The target was a peptidoglycan-binding protein from an unclassified Streptomyces, possibly a single domain of it.

Target sequence: MLRQGDSGPAVVELQQRLAQLSLYRGRADGRYDGDVADAVRTFQSWTGVDSDPPGVYGAPTRRALESMTRQP

Starting minibinder sequence: GKKPINVTPEEAEKMTVKELIELLKEAGYTNFFKALQKYEKGEATLKDILKNNEDAKELREKAKKSPALAILYFRLMKAVDEDPSEVAKYLASQ

Predicted starting complex, target first:
């Protein structure tokens, strides 16, 4: 589970996958900031993932995002 | 059901918004685009369309198994969200 304030290689991968869908335009710098949280919230809204808190990257959101994107 | 959509992720990235709308209409997702016309006119909300429209739900479920379809879906949603009146030109061309 990743959320605003987290950092590391899992956030880099998240940023790269969100960029494939044009939901994130920043650098893949491994920092889960407000822009990452907004992109995750938009992804959840447009895919109907509602089992994680809005803007929080839990297992249900990760499964959906990974199925919709190529491994970076 | 719908006709198969056989594009690569690279092709899905390079299509114009007009081309991706035409592709999805020809594949059979016409009820989704009728609902998006209502959204553009202020007669429906996007949240209700995404929750209740069967074509939107089917496209989204297929996108969960196909990066190429996911790209088409998110490009369409982003275009509708950013400039619905610009997209409406292609929604009405049925």
């Amino acid at each position: 589970m990743l959320r605003q304030g987290d950092s590391g290689p899992a956030v880099v991968e998240l940023q790269q996958r969100l960029a494939q869908l044009s939901l994130y335009r920043g650098r893949a710098d491994g920092r889960y900031d407000g822009d990452v949280a907004d992109a995750v919230r938009t992804f959840q809204s447009w895919t109907g993932v509602d089992s994680d808190p809005p803007g929080v990257y839990g297992a249900p959101t990760r499964r959906a995002l990974e199925s919709m994107t190529r491994q970076p | 059901g719908k006709k198969p959509i056989n594009v690569t992720p690279e092709e899905a990235e390079k299509m114009t918004v007009k081309e991706l709308i035409e592709l999805l209409k020809e594949a059979g997702y016409t009820n989704f685009f009728k609902a998006l016309q209502k959204y553009e006119k202020g007669e429906a909300t996007l949240k209700d369309i995404l929750k209740n429209n069967e074509d939107a739900k089917e496209l989204r479920e297929k996108a969960k198994k196909s990066p190429a379809l996911a790209i088409l879906y998110f490009r369409l949603m982003k275009a509708v969200d950013e400039d619905p009146s610009e997209v409406a030109k292609y929604l009405a061309s049925q």

Nothing was measured in a laboratory: all structures and effects were computed predictions.

## Step 1

The mutations K65S/A70E/K78V were predicted to be very harmful relative to the starting design. The binder's Lys78 had hydrogen-bonded to the backbone of target Ser22 and rested against Trp46, whereas the shorter, nonpolar valine kept only the Trp46 contact. Binder Glu70 still met target Met68, and Ser65 gave up only a marginal contact. Links to target Ser67 and Arg70 also disappeared, so no single loss could be blamed.

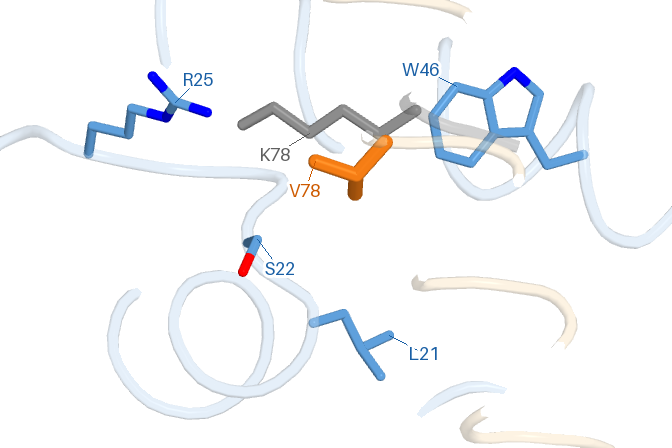
K78V is shown with target Leu21, Ser22, Arg25 and Trp46, with the old side chain gray, the new one orange and target residues blue. In every panel, a dashed line is a polar contact in that particular model; the text follows the consensus of the predictions, so the two can differ.

## Step 2

E10R/L50H/K78T ranked far lower than the current lead, still the starting design. Reversing the charge at binder position 10 removed a salt bridge to target Arg70, and Thr78 only grazed the target's Leu23 and Trp46. Binder His50 gained a hydrogen bond to the Trp46 backbone, but Tyr73 no longer lay against that residue.

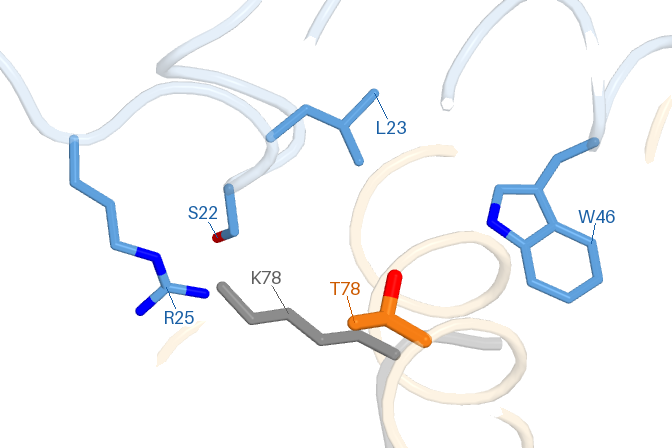
K78T is shown with target Ser22, Leu23, Arg25 and Trp46.

## Step 3

For A70R/Y73F/K78A, the predicted effect was strongly negative. Lacking tyrosine's hydroxyl, binder Phe73 stayed against target Trp46 but lost the hydrogen bond to its backbone. Ala78 scarcely reached the target, while the new binder Arg70 retained contact with Met68. As in step 1, links to target Ser67 and Arg70 were lost.

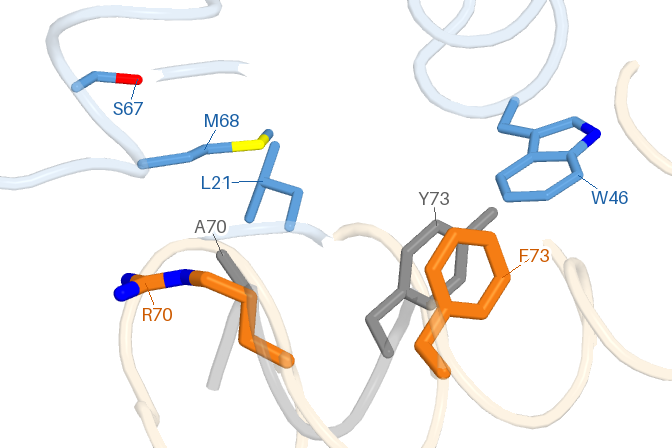
A70R and Y73F are shown with target Leu21, Trp46, Ser67 and Met68.

## Step 4

L50N/F74L was expected to hurt badly. The binder's Phe74, on helix 6, had nestled among the target's Leu21, Leu23, Phe43, Trp46, Thr47 and Met68. Leucine reached only Leu21 and Trp46, suggesting that it was too small for this largely hydrophobic pocket. Binder Asn50 gained a hydrogen bond to the backbone of target Ser45, although placing a polar group beside Trp46 may have carried its own cost.

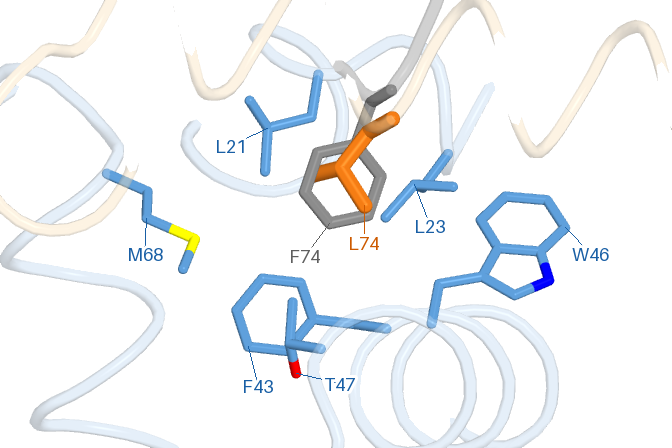
F74L is shown with target Leu21, Leu23, Phe43, Trp46, Thr47 and Met68.

## Step 5

R60K/K64D/F74Y was predicted to be severely damaging. No reliable binding pose emerged, so only the old contacts offered clues. Binder Arg60 had leaned on target Thr47, and Lys64 on Met68. A short, charged aspartate probably replaced the lysine's hydrocarbon stem poorly, while Tyr74 brought a hydroxyl to the hydrophobic pocket.

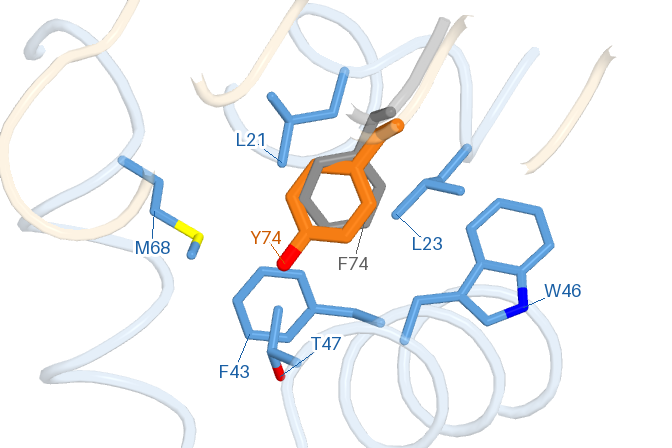
F74Y, laid onto the earlier design's pose, is shown with target Leu21, Leu23, Phe43, Trp46, Thr47 and Met68.

## Step 6

Y73I/M77F/K78F ranked lower than the current lead. Binder Ile73 lost the hydrogen bond to target Trp46, and Phe77 lost the contact methionine had made there. Phe78 instead lay against the target's Ser22, Leu23 and Thr42, with a backbone hydrogen bond to Arg25, while binder Arg60 shifted from Thr47 to Trp46. These new contacts may have softened the decline.

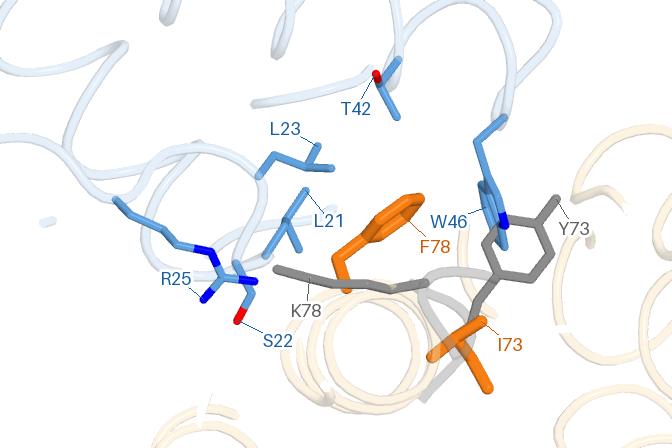
K78F and Y73I are shown with target Leu21, Ser22, Leu23, Arg25, Thr42 and Trp46.

## Step 7

The predicted effect of R60M/F74Y/D81P was sharply negative. Binder Tyr74 hydrogen-bonded to target Thr47 and the Phe43 backbone but lost contact with Met68, which Met60 now touched alongside Thr47. Pro81 abandoned target Trp46 and may have distorted helix 6, where Tyr73 also lost its hydrogen bond. New polar contacts in the pocket did not rescue the combination.

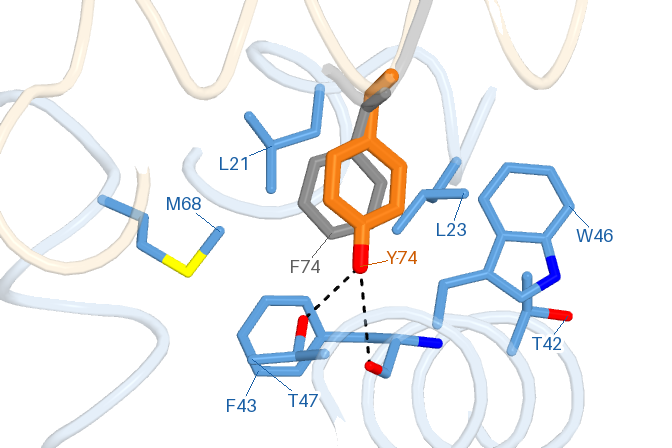
F74Y is shown with target Leu21, Leu23, Thr42, Phe43, Trp46, Thr47 and Met68.

## Step 8

P67D/Y73G ranked far lower, and the complex could not be modelled with confidence. The binder's Pro67 had sat against target Met68, Thr69 and Arg70, and aspartate put a charge in its place. Glycine removed the ring and hydroxyl with which Tyr73 had held target Trp46, and it tends to destabilize helices. Either mutation could have been responsible.

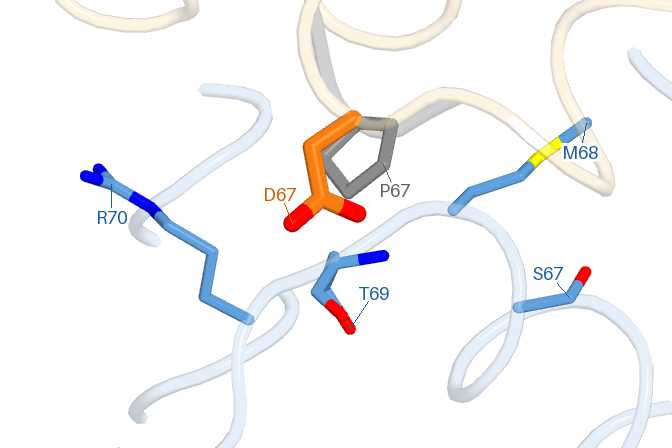
P67D, laid onto the earlier design's pose, is shown with target Ser67, Met68, Thr69 and Arg70.

## Step 9

K64L/A70I/K78H was predicted to be tolerated, with no gain, and was not kept. Binder Leu64 and Ile70 both offered nonpolar surface to target Met68. His78 touched the target's Ser22 and Trp46 and hydrogen-bonded to the Leu21 backbone, plausibly standing in for lysine. The contacts of binder Pro9 and Glu10 with target Arg70 vanished, as did the bond to Ser67, suggesting that these were dispensable.

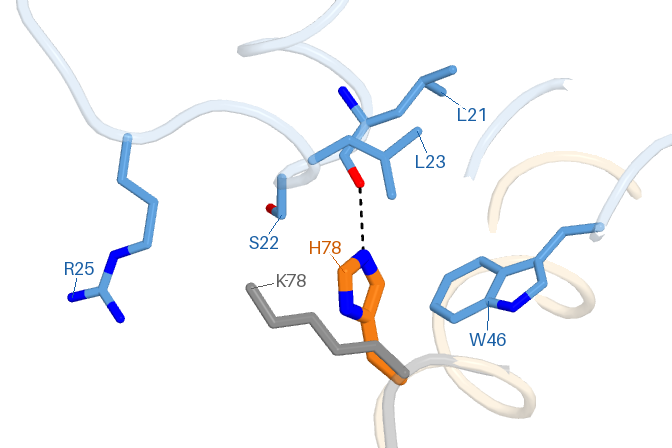
K78H is shown with target Leu21, Ser22, Leu23, Arg25 and Trp46.

## Step 10

L46F/A63L/F74D was expected to hurt greatly, and it yielded no dependable pose. Binder Leu46 had made no lasting target contact, and Ala63 had only brushed target Ser67 and Met68. The likeliest cause was Asp74, since burying a charge among hydrophobic side chains is costly, though the larger residues at 46 and 63 could also have crowded the binder's fold.

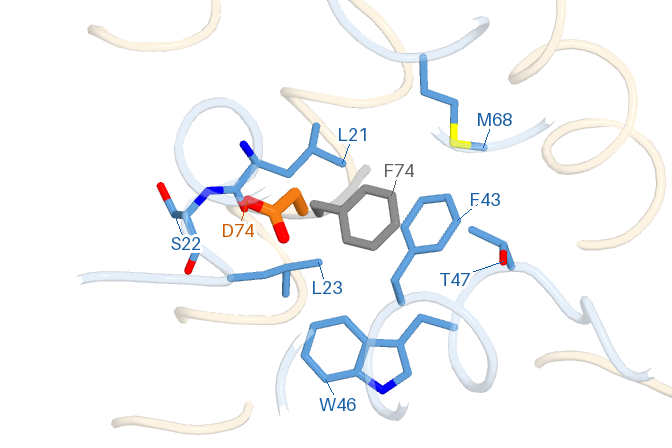
F74D, laid onto the earlier design's pose, is shown with target Leu21, Ser22, Leu23, Phe43, Trp46, Thr47 and Met68.

## Step 11

L50V/K64M was predicted to be helpful, and this design became the current lead. Binder Val50 preserved leucine's contact with target Trp46. Met64, on helix 5, kept the contact with target Met68 and also reached target Ala64. A long, flexible, uncharged side chain plausibly suited this nonpolar patch, although the two mutations were not tested separately.

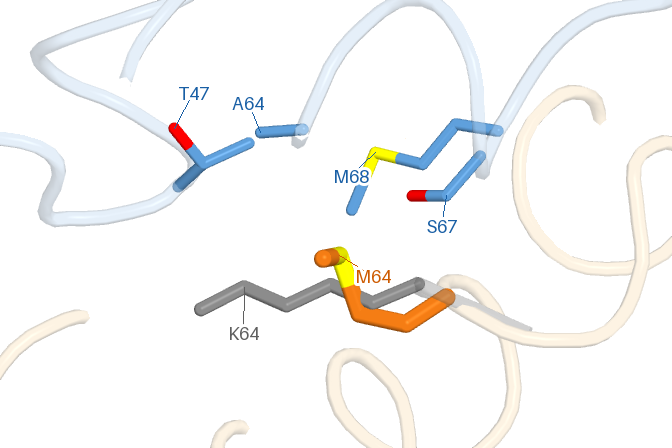
K64M is shown with target Thr47, Ala64, Ser67 and Met68.

## Step 12

L23K/R60I/A88S ranked higher still and was carried forward as the current lead. Binder Ile60 gave up arginine's hydrogen bond to the backbone of target Thr47 but stayed against that residue, which Val50 now touched too. Closer nonpolar packing around Thr47 may have outweighed the lost bond. The binder's Lys23 and Ser88 made no persistent target contact, but indirect effects remained possible.

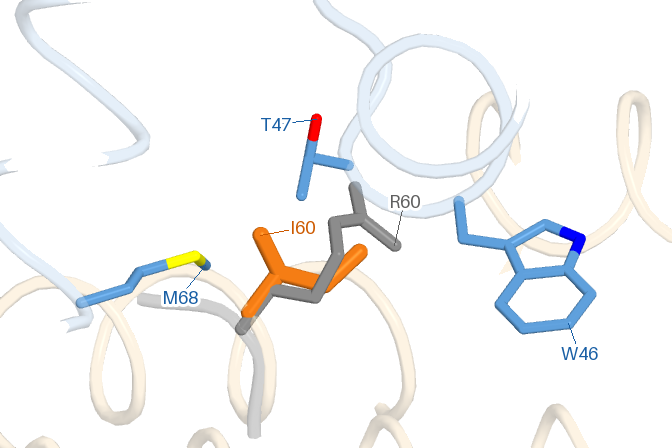
R60I is shown with target Trp46, Thr47 and Met68.

## Step 13

G1S/I71V/E86V was predicted to be harmless but no better, so the current lead stood. Binder positions 1 and 86 stayed clear of the target, and Val71, like isoleucine, only skimmed target Gln20 and Leu21. The contacts of binder Pro9 and Glu10 with target Arg70 again dropped out at no evident cost.

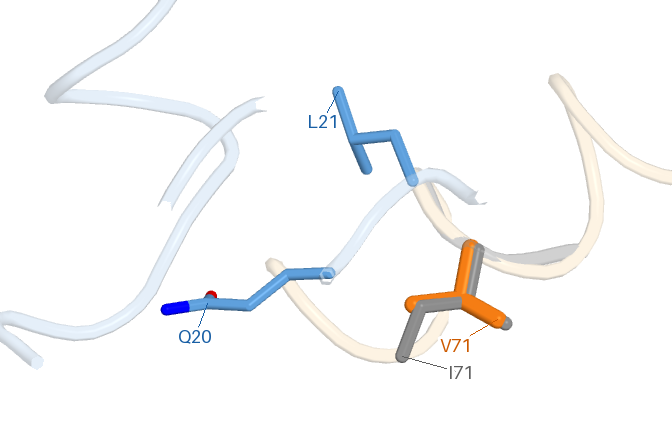
I71V is shown with target Gln20 and Leu21.

## Step 14

The predicted effect of V17A/P67V was neutral, and neither mutation was retained. Binder position 17 did not engage the target before or after. Val67 reproduced proline's contacts with target Met68, Thr69 and Arg70, suggesting that another compact nonpolar side chain could serve there.

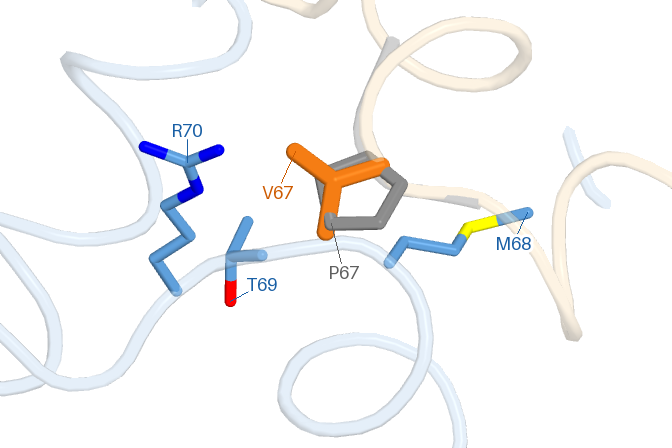
P67V is shown with target Met68, Thr69 and Arg70.

## Step 15

L20Q/E54K/P67V ranked about level with the current lead, which stayed in place. Binder Val67 again matched proline's contacts. Binder positions 20 and 54 had no stable contact with the target, which probably explained why even a charge reversal made little difference.

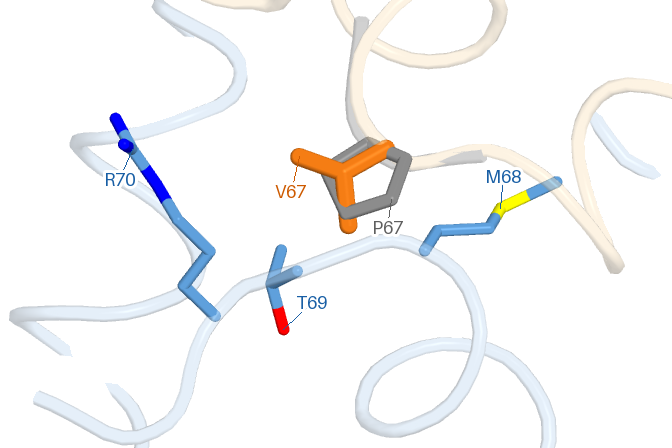
P67V is shown with target Met68, Thr69 and Arg70.

## Step 16

I71A/Y73E/F74R was predicted to be highly damaging and gave no credible pose. Binder Ile71 had been only at the fringe of the interface. The more probable cause was the replacement of both aromatic residues, Tyr73 and Phe74, with charged ones poorly suited to target Trp46 and the adjoining pocket.

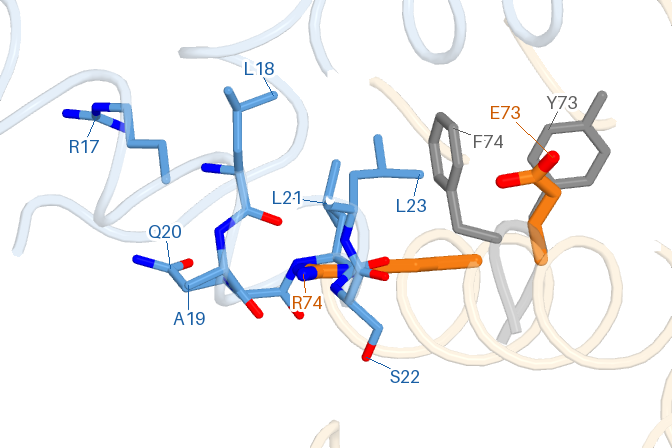
F74R and Y73E, laid onto the earlier design's pose, are shown with target Arg17, Leu18, Ala19, Gln20, Leu21, Ser22 and Leu23.

The best design was the one from step 12, carrying L23K/L50V/R60I/K64M/A88S. It ranked far higher than the start, and its interface was predicted with confidence. In that model, binder Met64 made a backbone hydrogen bond to target Ser67, and the unmutated Lys51 formed a salt bridge with target Asp50 and a hydrogen bond to the Gly48 backbone.

Final sequence: GKKPINVTPEEAEKMTVKELIEKLKEAGYTNFFKALQKYEKGEATLKDIVKNNEDAKELIEKAMKSPALAILYFRLMKAVDEDPSEVSKYLASQ

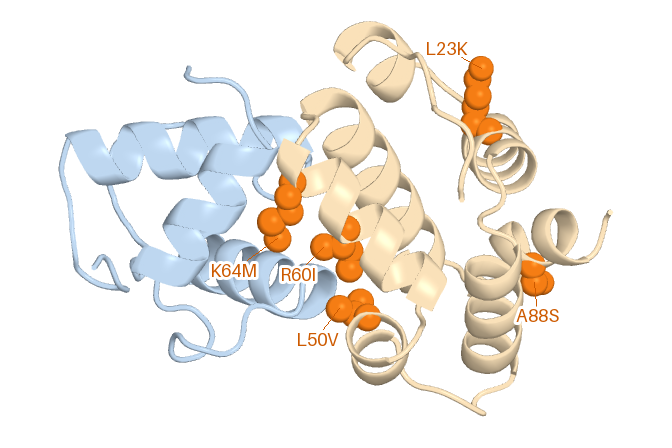
The whole final complex is shown with the target pale blue, the binder pale orange and side chains that differ from the start as orange spheres.

## What the predictions favored

The predictions favored a binder that filled the target's hydrophobic pocket with Phe74 and surrounded target Trp46 with Val50, Tyr73, Met77, Lys78 and Asp81. Every design that replaced Phe74 or Tyr73 ranked lower, though always with other mutations present. Binder position 78 appeared to need enough reach to meet the target's Ser22 loop, preferably with a hydrogen-bond donor such as lysine or histidine.

Around target Thr47, Ala64 and Met68, nonpolar side chains were favored: Val50, Ile60 and Met64, with proline or valine at binder position 67 and alanine or isoleucine at 70. The salt bridge to target Arg70 seemed optional. The changes to avoid were those found in lower-ranking designs: smaller or more polar residues at 74, loss of tyrosine at 73, short side chains at 78, polar residues at 50, aspartate at 64 or 67, charges at 70 and proline at 81.